# Design review of a nanobody against a Duganella RelE/ParE family toxin

The surface covered by the binder was a largely helical face of a type II toxin-antitoxin system RelE/ParE family toxin from Duganella. Its helices and a neighboring strand presented aromatic and aliphatic side chains alongside acidic and other polar ones. The binder was a 116-residue nanobody, and residues are numbered sequentially along each chain, without an antibody numbering scheme.

Target sequence: MFTVVIRPRAAADFEASYDYYARVASPSVAESFSNDFQSVCDLIASLPEIGSRRFAHLFPGKNLRSWSLHRFPVRVVYLVGRKQVEIVAVEHERREPLSASGEQENSRSGAPLRCRAMYAVGNV

Starting design: EVQLVESGGGLVQAGGSLGLSCSASGLTSVILSMGWYRQAPGKQREFVARIFLNGITFYADTVKGRFTISRDNAKNTVYLQMNSLKPEDTAVYYCSSKDSGALTYWGQGTLVTVSS

This is the structural model for those sequences.
Amino acid sequence: MFTVVIRPRAAADFEASYDYYARVASPSVAESFSNDFQSVCDLIASLPEIGSRRFAHLFPGKNLRSWSLHRFPVRVVYLVGRKQVEIVAVEHERREPLSASGEQENSRSGAPLRCRAMYAVGNV
Amino acid sequence: EVQLVESGGGLVQAGGSLGLSCSASGLTSVILSMGWYRQAPGKQREFVARIFLNGITFYADTVKGRFTISRDNAKNTVYLQMNSLKPEDTAVYYCSSKDSGALTYWGQGTLVTVSS
């Protein structure tokens, strides 16, 4: 099983979407969103190469993949590494992938995402 | 008025353990997430851990494998179990919560001192 780690930008993306659904719909809908996200994390931890390579051209030489949530119009964009999956964005499907973060990935502290007790090695 | 009250801080030797708790009262909205931040003297406040309603957790790399966040949704209480403490963990620990109305609340903080 691969370790799932999340970039600070992607954690912020998740929280923004979570807060959005809680505000415009309900806390129950926000919980459904987070459960759907958790299911994607579990899936890509088990089958990291299942995700679409549709956007791989944006990061040549990297194993970039994406997977959409089941019940929400949100995609998880991730890099497949040796023994880890790094979530780099959590964004609405109508947006160009990585457009808001296109030139910036310099936050050096990764917050570990807990997808079945997973921890990341980050740079401090 | 919403109030967050931390407890459990104190003095502990390096390698030791300490449990923090934070209770929310005066709530008018559902608490979506709760978390812990810390601030050492002369440094900026830094993220430690956060937990969401469904149990998704985020941790800072500096506490990886040593700290565990949990919550009791019925009591609106968040816990931080701190193991294998280091002198670098010495700080004032602040509880934070975010409600469904996009408001963020902070506690007054509890001091944790880890002696070498």

At the start, CDR1 placed V30 against target P27 and L32 against target Y18 and A22. In CDR2, F52, I56 and F58 gathered around target F14, while N54 hydrogen bonded to target S34 and N35. K98 of CDR3 formed salt bridges with target E15 and D19.

All structures and changes in binding were predicted by computation, and none was confirmed by measurement. Each mutant was made from the best design at that point, called the working design, and compared with it.

1. With L53M+I56V in place, the binder was predicted to underperform the starting design. Binder L53 had only grazed target Y18, whereas I56 had rested against target F14, S34, F37 and Q38. The mutant could not be placed reliably on the target. The shorter valine may have filled that surface less well, but its effect could not be separated from that of the methionine. Neither mutation was kept.

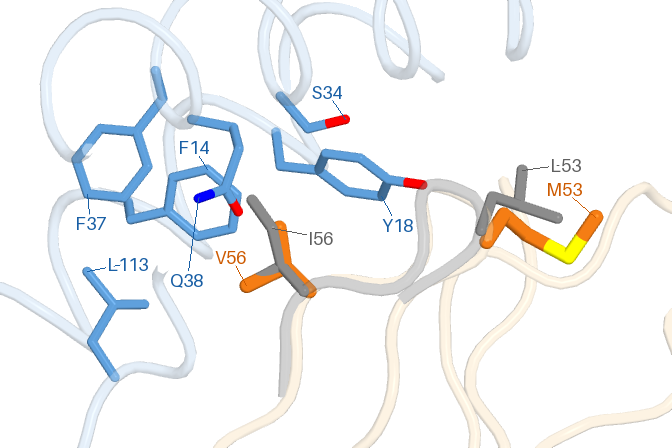
L53M+I56V is laid onto the earlier pose, with old side chains in gray, new ones in orange and target residues, including F14, Y18, S34, F37 and Q38, in blue. Here and below, any dashes link polar atoms that lie close in one sampled model; only those that persist from model to model count as bonds in the text.

2. In comparison to the working design, the binder carrying L53I showed a predicted loss of affinity. Isoleucine branches closer to the backbone than leucine and may have suited the CDR2 loop less well. No dependable pose emerged, however, and the leucine's faint contact with target Y18 did little to explain the loss. The mutation was dropped.

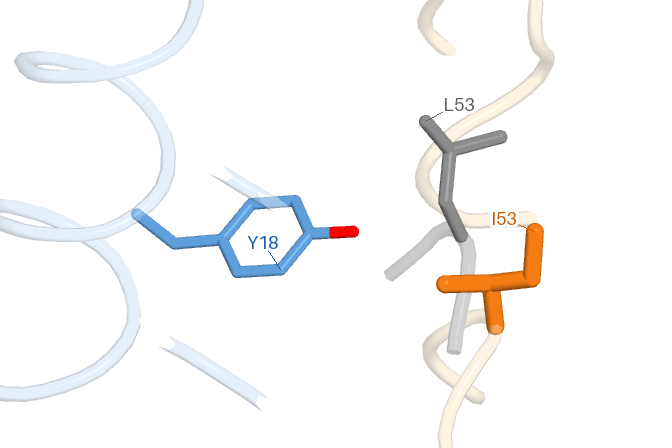
L53I is shown beside target Y18.

3. Predicted binding with R50S worsened. The CDR2 arginine had lain just within reach of target E15, and the serine mutant had no well-defined position on the target. A positive charge can attract a carboxylate without close contact, so the short, neutral serine may have given up a useful electrostatic pull. R50 stayed.

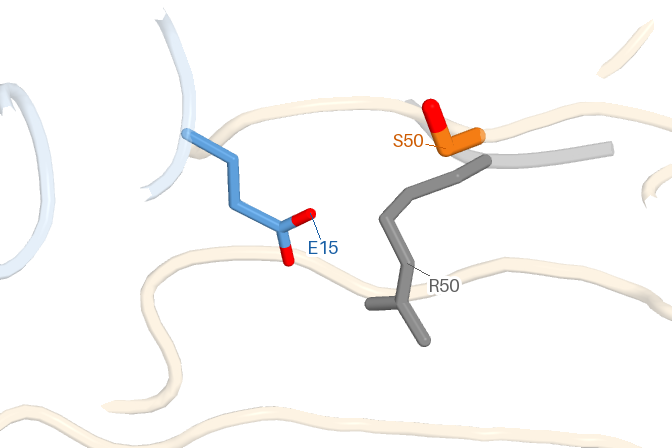
R50S is shown with target E15.

4. With L32G in place, the binder was expected to underperform the working design. Binder L32 had packed against target Y18 and A22 and made a backbone hydrogen bond to Y18, while the mutant's contacts could not be established. Glycine removes the side chain and frees the backbone, which probably cost packing and may have loosened CDR1. The leucine was retained.

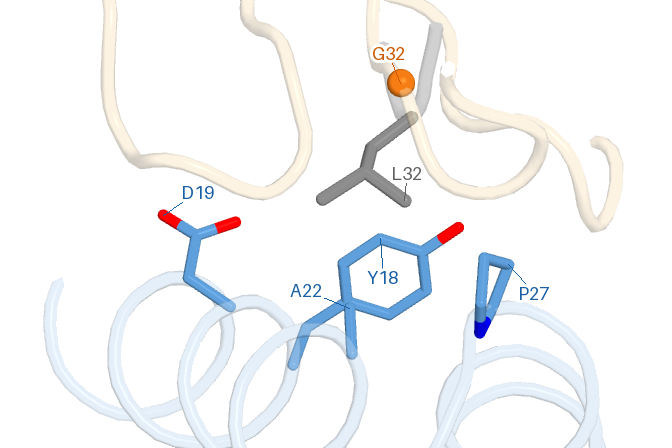
L32G is overlaid on the earlier pose with target Y18, D19, A22 and P27.

5. Compared with the working design, the binder carrying L53R+Y59T showed a large gain in predicted affinity. The pose shifted, and binder R53 formed a salt bridge with target E31 where leucine had merely brushed target Y18. Binder position 59 traded marginal contact with target P112 and R114 for an equally light touch on M118. The new charge pair was a plausible contributor, but this mutant could not divide the credit between the two CDR2 mutations. Both entered the working design.

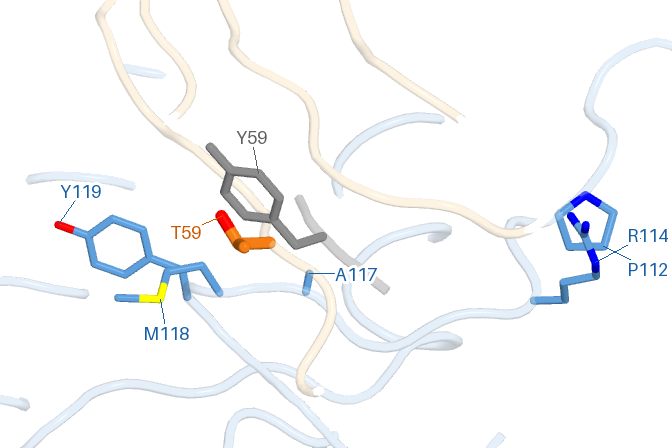
Y59T is shown with target P112, R114, A117, M118 and Y119.

6. Modelled binding with K98R worsened. The lysine had bridged to both E15 and D19, a helical turn apart on the target. Arginine lay against D19 and kept that salt bridge but lost the one to E15. Since the charge was unchanged, lysine's compact ammonium group probably fitted between these carboxylates better than the broad guanidinium. K98 was kept.

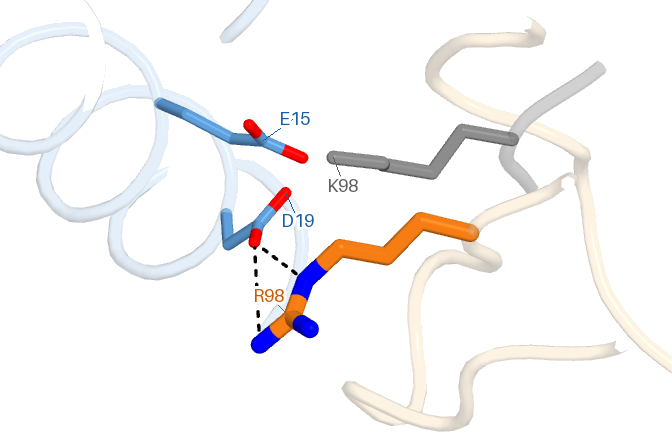
K98R is shown with target E15 and D19.

7. With I56L in place, the binder was predicted to outperform the working design. In the shifted pose, binder I56 had been lying against the polar target residues S34 and Q38. Leucine instead reached target F14 and F37. Moving the branch farther from the backbone apparently brought a side chain of the same size onto aromatic rings, which are better partners for a hydrocarbon. I56L was carried forward.

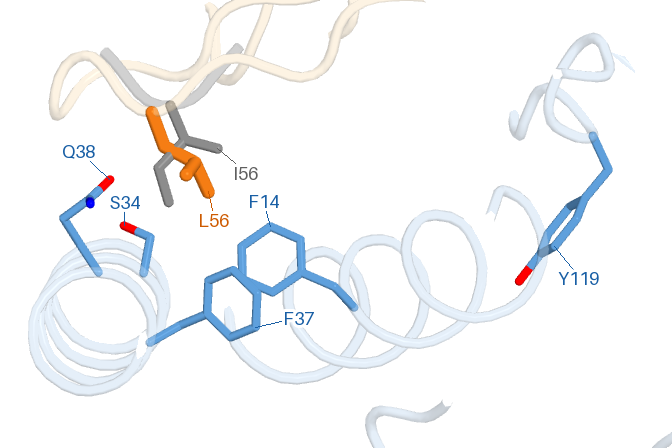
I56L is shown among target F14, S34, F37, Q38 and Y119.

8. Relative to the working design, the binder carrying T59Y showed a computed loss of affinity. This reversion tested position 59 alone and indicated that threonine was preferable to the original tyrosine here. Neither residue held a persistent contact with the target, so direct interactions did not explain the difference. The pose moved, suggesting an indirect effect on how the binder sat. T59 remained.

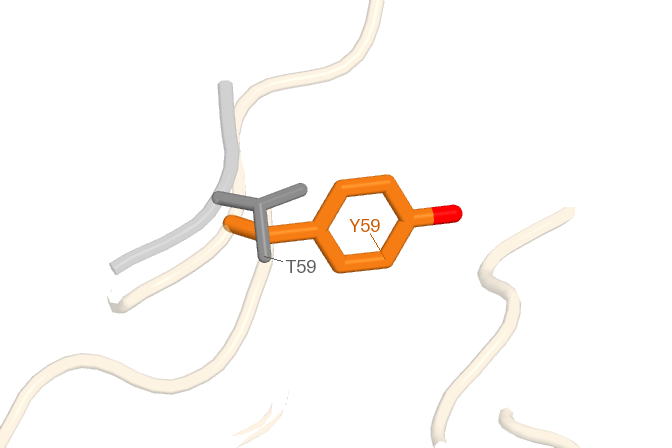
T59Y is shown with no target residue near enough to draw.

9. Predicted binding with R50G worsened sharply. In the working design, binder R50 now formed a salt bridge with target E15, and the glycine mutant yielded no trustworthy pose. Together with the serine result, this suggested that a long, positively charged side chain mattered here, although glycine may also have destabilized the local backbone. The mutant was set aside.

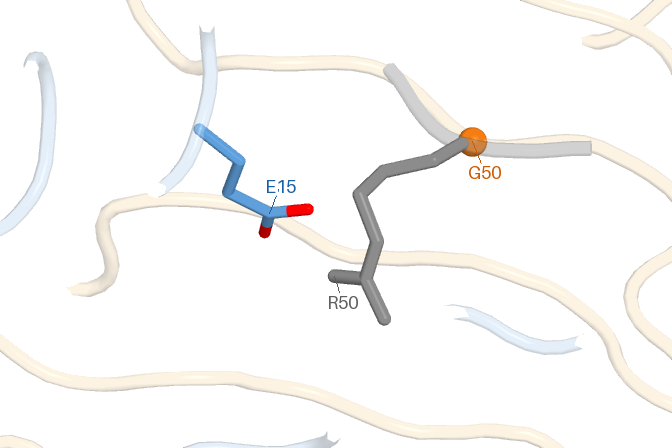
R50G is laid onto the earlier pose beside target E15.

10. With F52Q+N54K in place, the binder was predicted to fall far below the working design. Binder F52 had packed against target F14, E15 and Y18, while N54 had hydrogen bonded to target N35 and S34, including the serine's backbone. The mutant's placement was uncertain. Glutamine lacks the flat hydrophobic face of the ring, and lysine cannot both donate and accept hydrogen bonds as asparagine does. Either or both could have caused the loss, and neither was adopted.

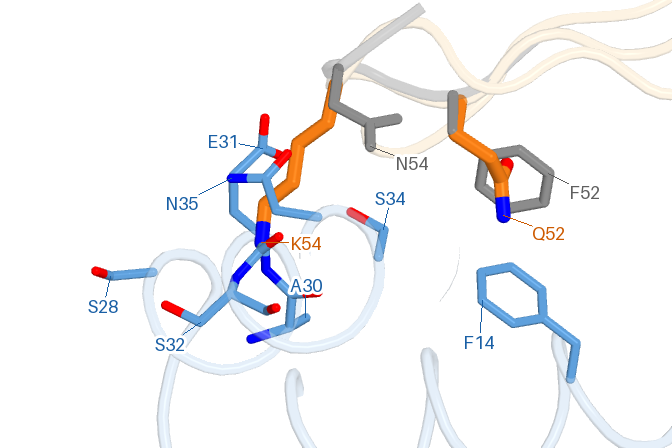
F52Q+N54K is overlaid on the earlier pose with target residues including F14, E31, S34 and N35.

11. In comparison to the working design, the binder carrying F58Y showed a large predicted loss of affinity. Binder F58 had occupied a hydrophobic patch formed by target I6, A11, F14 and F37. Tyrosine adds only a hydroxyl, yet no reliable complex was obtained. The patch probably offered that group too little room or no hydrogen-bonding partner. F58 stayed.

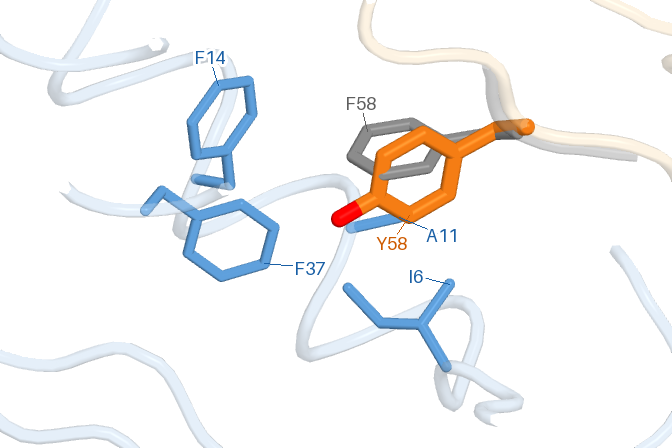
F58Y is laid onto the earlier pose among target I6, A11, F14 and F37.

12. Computed binding with L32P worsened greatly. The leucine had supplied packing against target Y18 and A22 as well as a backbone hydrogen bond to Y18, and the mutant found no convincing pose. Proline has no backbone NH, restricts the shape of a loop and lacks leucine's reach, so it may have disrupted both kinds of contact. It was not taken forward.

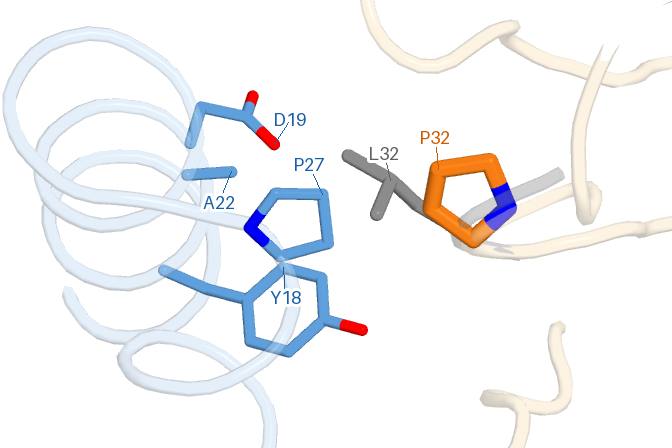
L32P is superimposed on the earlier pose with target Y18, D19, A22 and P27.

13. With F58I in place, the binder was expected to underperform the working design by a wide margin. Whether isoleucine kept any of the ring's contacts with target I6, A11, F14 and F37 could not be determined. It is hydrophobic, but probably too short and differently shaped to span the patch. Read alongside F58Y, this pointed to a preference for an unsubstituted aromatic ring, and phenylalanine was retained.

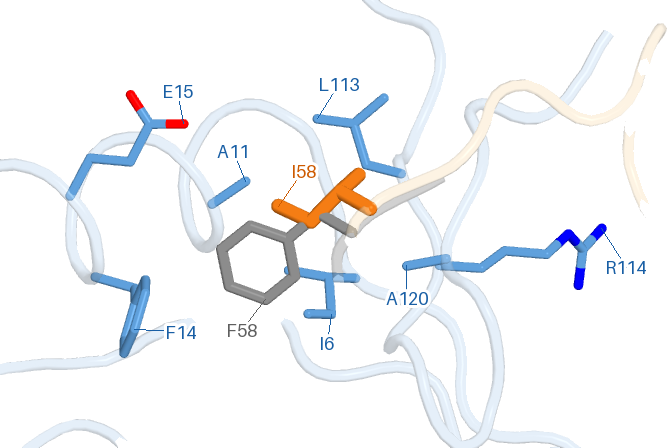
F58I is shown with target residues including I6, A11, F14 and E15.

14. Compared with the working design, the binder carrying T57A showed a gain in predicted affinity. Neither threonine nor alanine touched the target consistently, so the contacts left the gain unexplained. The position lies between binder L56 and F58 in CDR2, and the pose shifted, so alanine may have let the loop settle more favorably. T57A joined the working design.

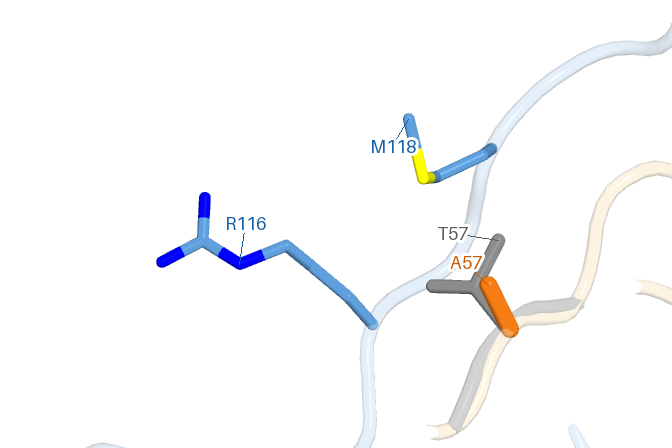
T57A is shown near target R116 and M118, with the old binder laid onto the new pose.

15. Predicted binding with T59Y+K98R worsened. The pose changed, and binder Y59 skimmed target R114 and R116 where threonine had made no lasting contact. Binder R98 again paired with target D19 and gave up the lysine's salt bridge to target E15. Each mutation had been unfavorable alone, so both may have contributed. The working design was left unchanged.

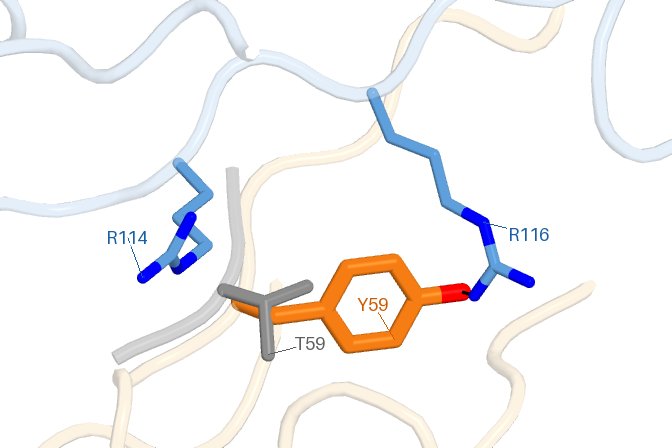
T59Y is shown with target R114 and R116.

16. With L32F+L56I in place, the binder was predicted to perform far worse than the working design. Binder F32 still lay against target Y18 but lacked the leucine's backbone hydrogen bond and its contacts with target A22 and P27. Binder I56 kept target F14 while exchanging F37 for S34 and Q38. The pose shifted, binder V30 left target P27, and binder K98 lost its salt bridge to target E15. The bulkier ring may have displaced CDR1, but isoleucine had already been less favored at position 56, and their shares of the loss were unresolved. Both were discarded.

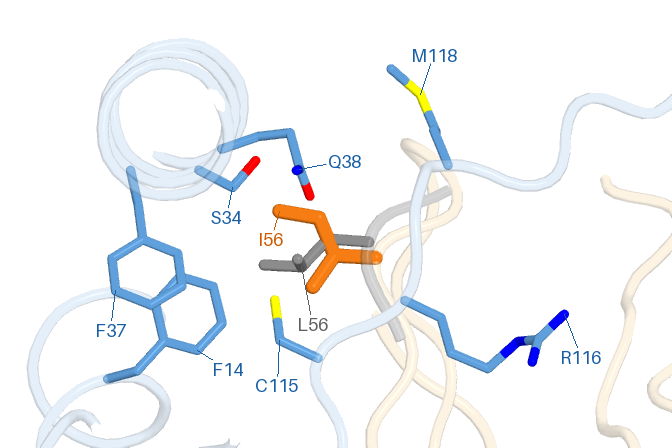
L56I is shown with target residues including F14, S34, F37 and Q38.

17. Relative to the working design, the binder carrying L32Y showed a large loss of computed affinity. Tyrosine packed against target Y18 and D19 and hydrogen bonded to D19, and binder R53 gained packing against target E31. However, the leucine's backbone hydrogen bond to target Y18 disappeared, along with its contacts with target A22 and P27. The new interactions apparently could not make up for these losses, and L32 was kept.

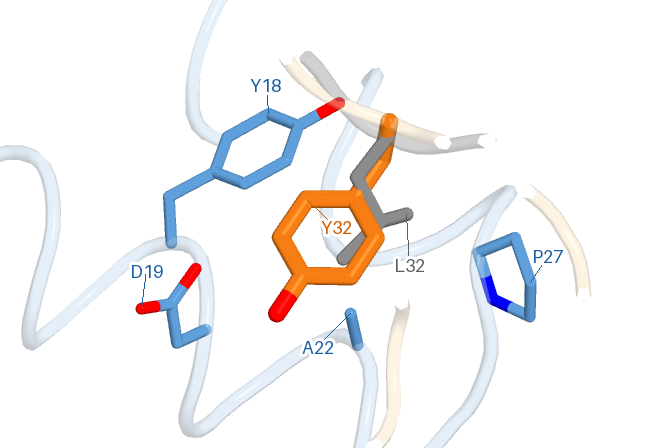
L32Y is shown with target Y18, D19, A22 and P27.

The best design overall was mutant 14, which carried L53R+I56L+T57A+Y59T, all in CDR2. It was predicted to bind far better than the starting design, and its interface was modelled with confidence.

Final design: EVQLVESGGGLVQAGGSLGLSCSASGLTSVILSMGWYRQAPGKQREFVARIFRNGLAFTADTVKGRFTISRDNAKNTVYLQMNSLKPEDTAVYYCSSKDSGALTYWGQGTLVTVSS

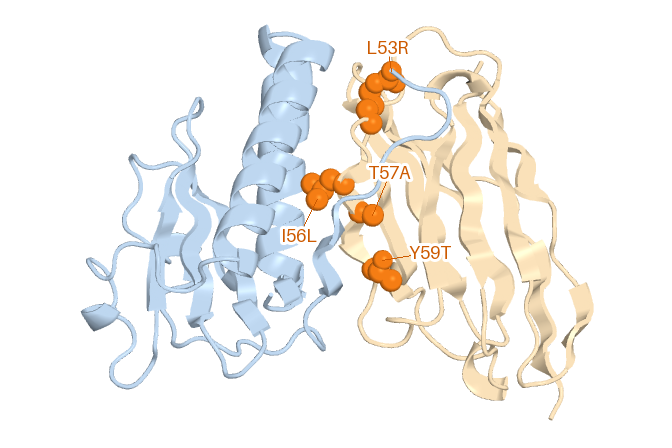
The whole final complex is shown with the target in pale blue, the binder in pale orange and the side chains that differ from the start as orange spheres.

For this target, the predictions favored a closely fitted hydrophobic center around target F14. Phenylalanine at binder position 58 spanned target I6, A11, F14 and F37, and leucine at 56 reached target F14 and F37. Binder F52 covered target F14, E15 and Y18, although it was never mutated alone. In CDR1, position 32 did best as leucine, which combined a backbone hydrogen bond to target Y18 with packing across Y18, A22 and P27, the last shared with binder V30.

Around that center, the predictions favored positive charge facing the acidic side chains, with binder R50 on target E15 and binder K98 on both E15 and D19. Binder S33 added a hydrogen bond to target E15, and binder N54 bonded to target S34, N35 and Q38, though neither contribution was isolated. Alanine at binder position 57 and threonine at 59 were preferred without steady target contacts. Binder R53 belonged to a strongly favorable pair, but it was never tested alone, and its salt bridge to target E31 was not among the final contacts.

The predictions argued against shortening binder R50 to a neutral residue, putting glycine, proline or an aromatic ring at 32, or restoring tyrosine at 59. Even the conservative mutations F58Y, F58I and K98R were disfavored, which suggested that this surface selects for the shape and reach of a side chain as well as its chemical class.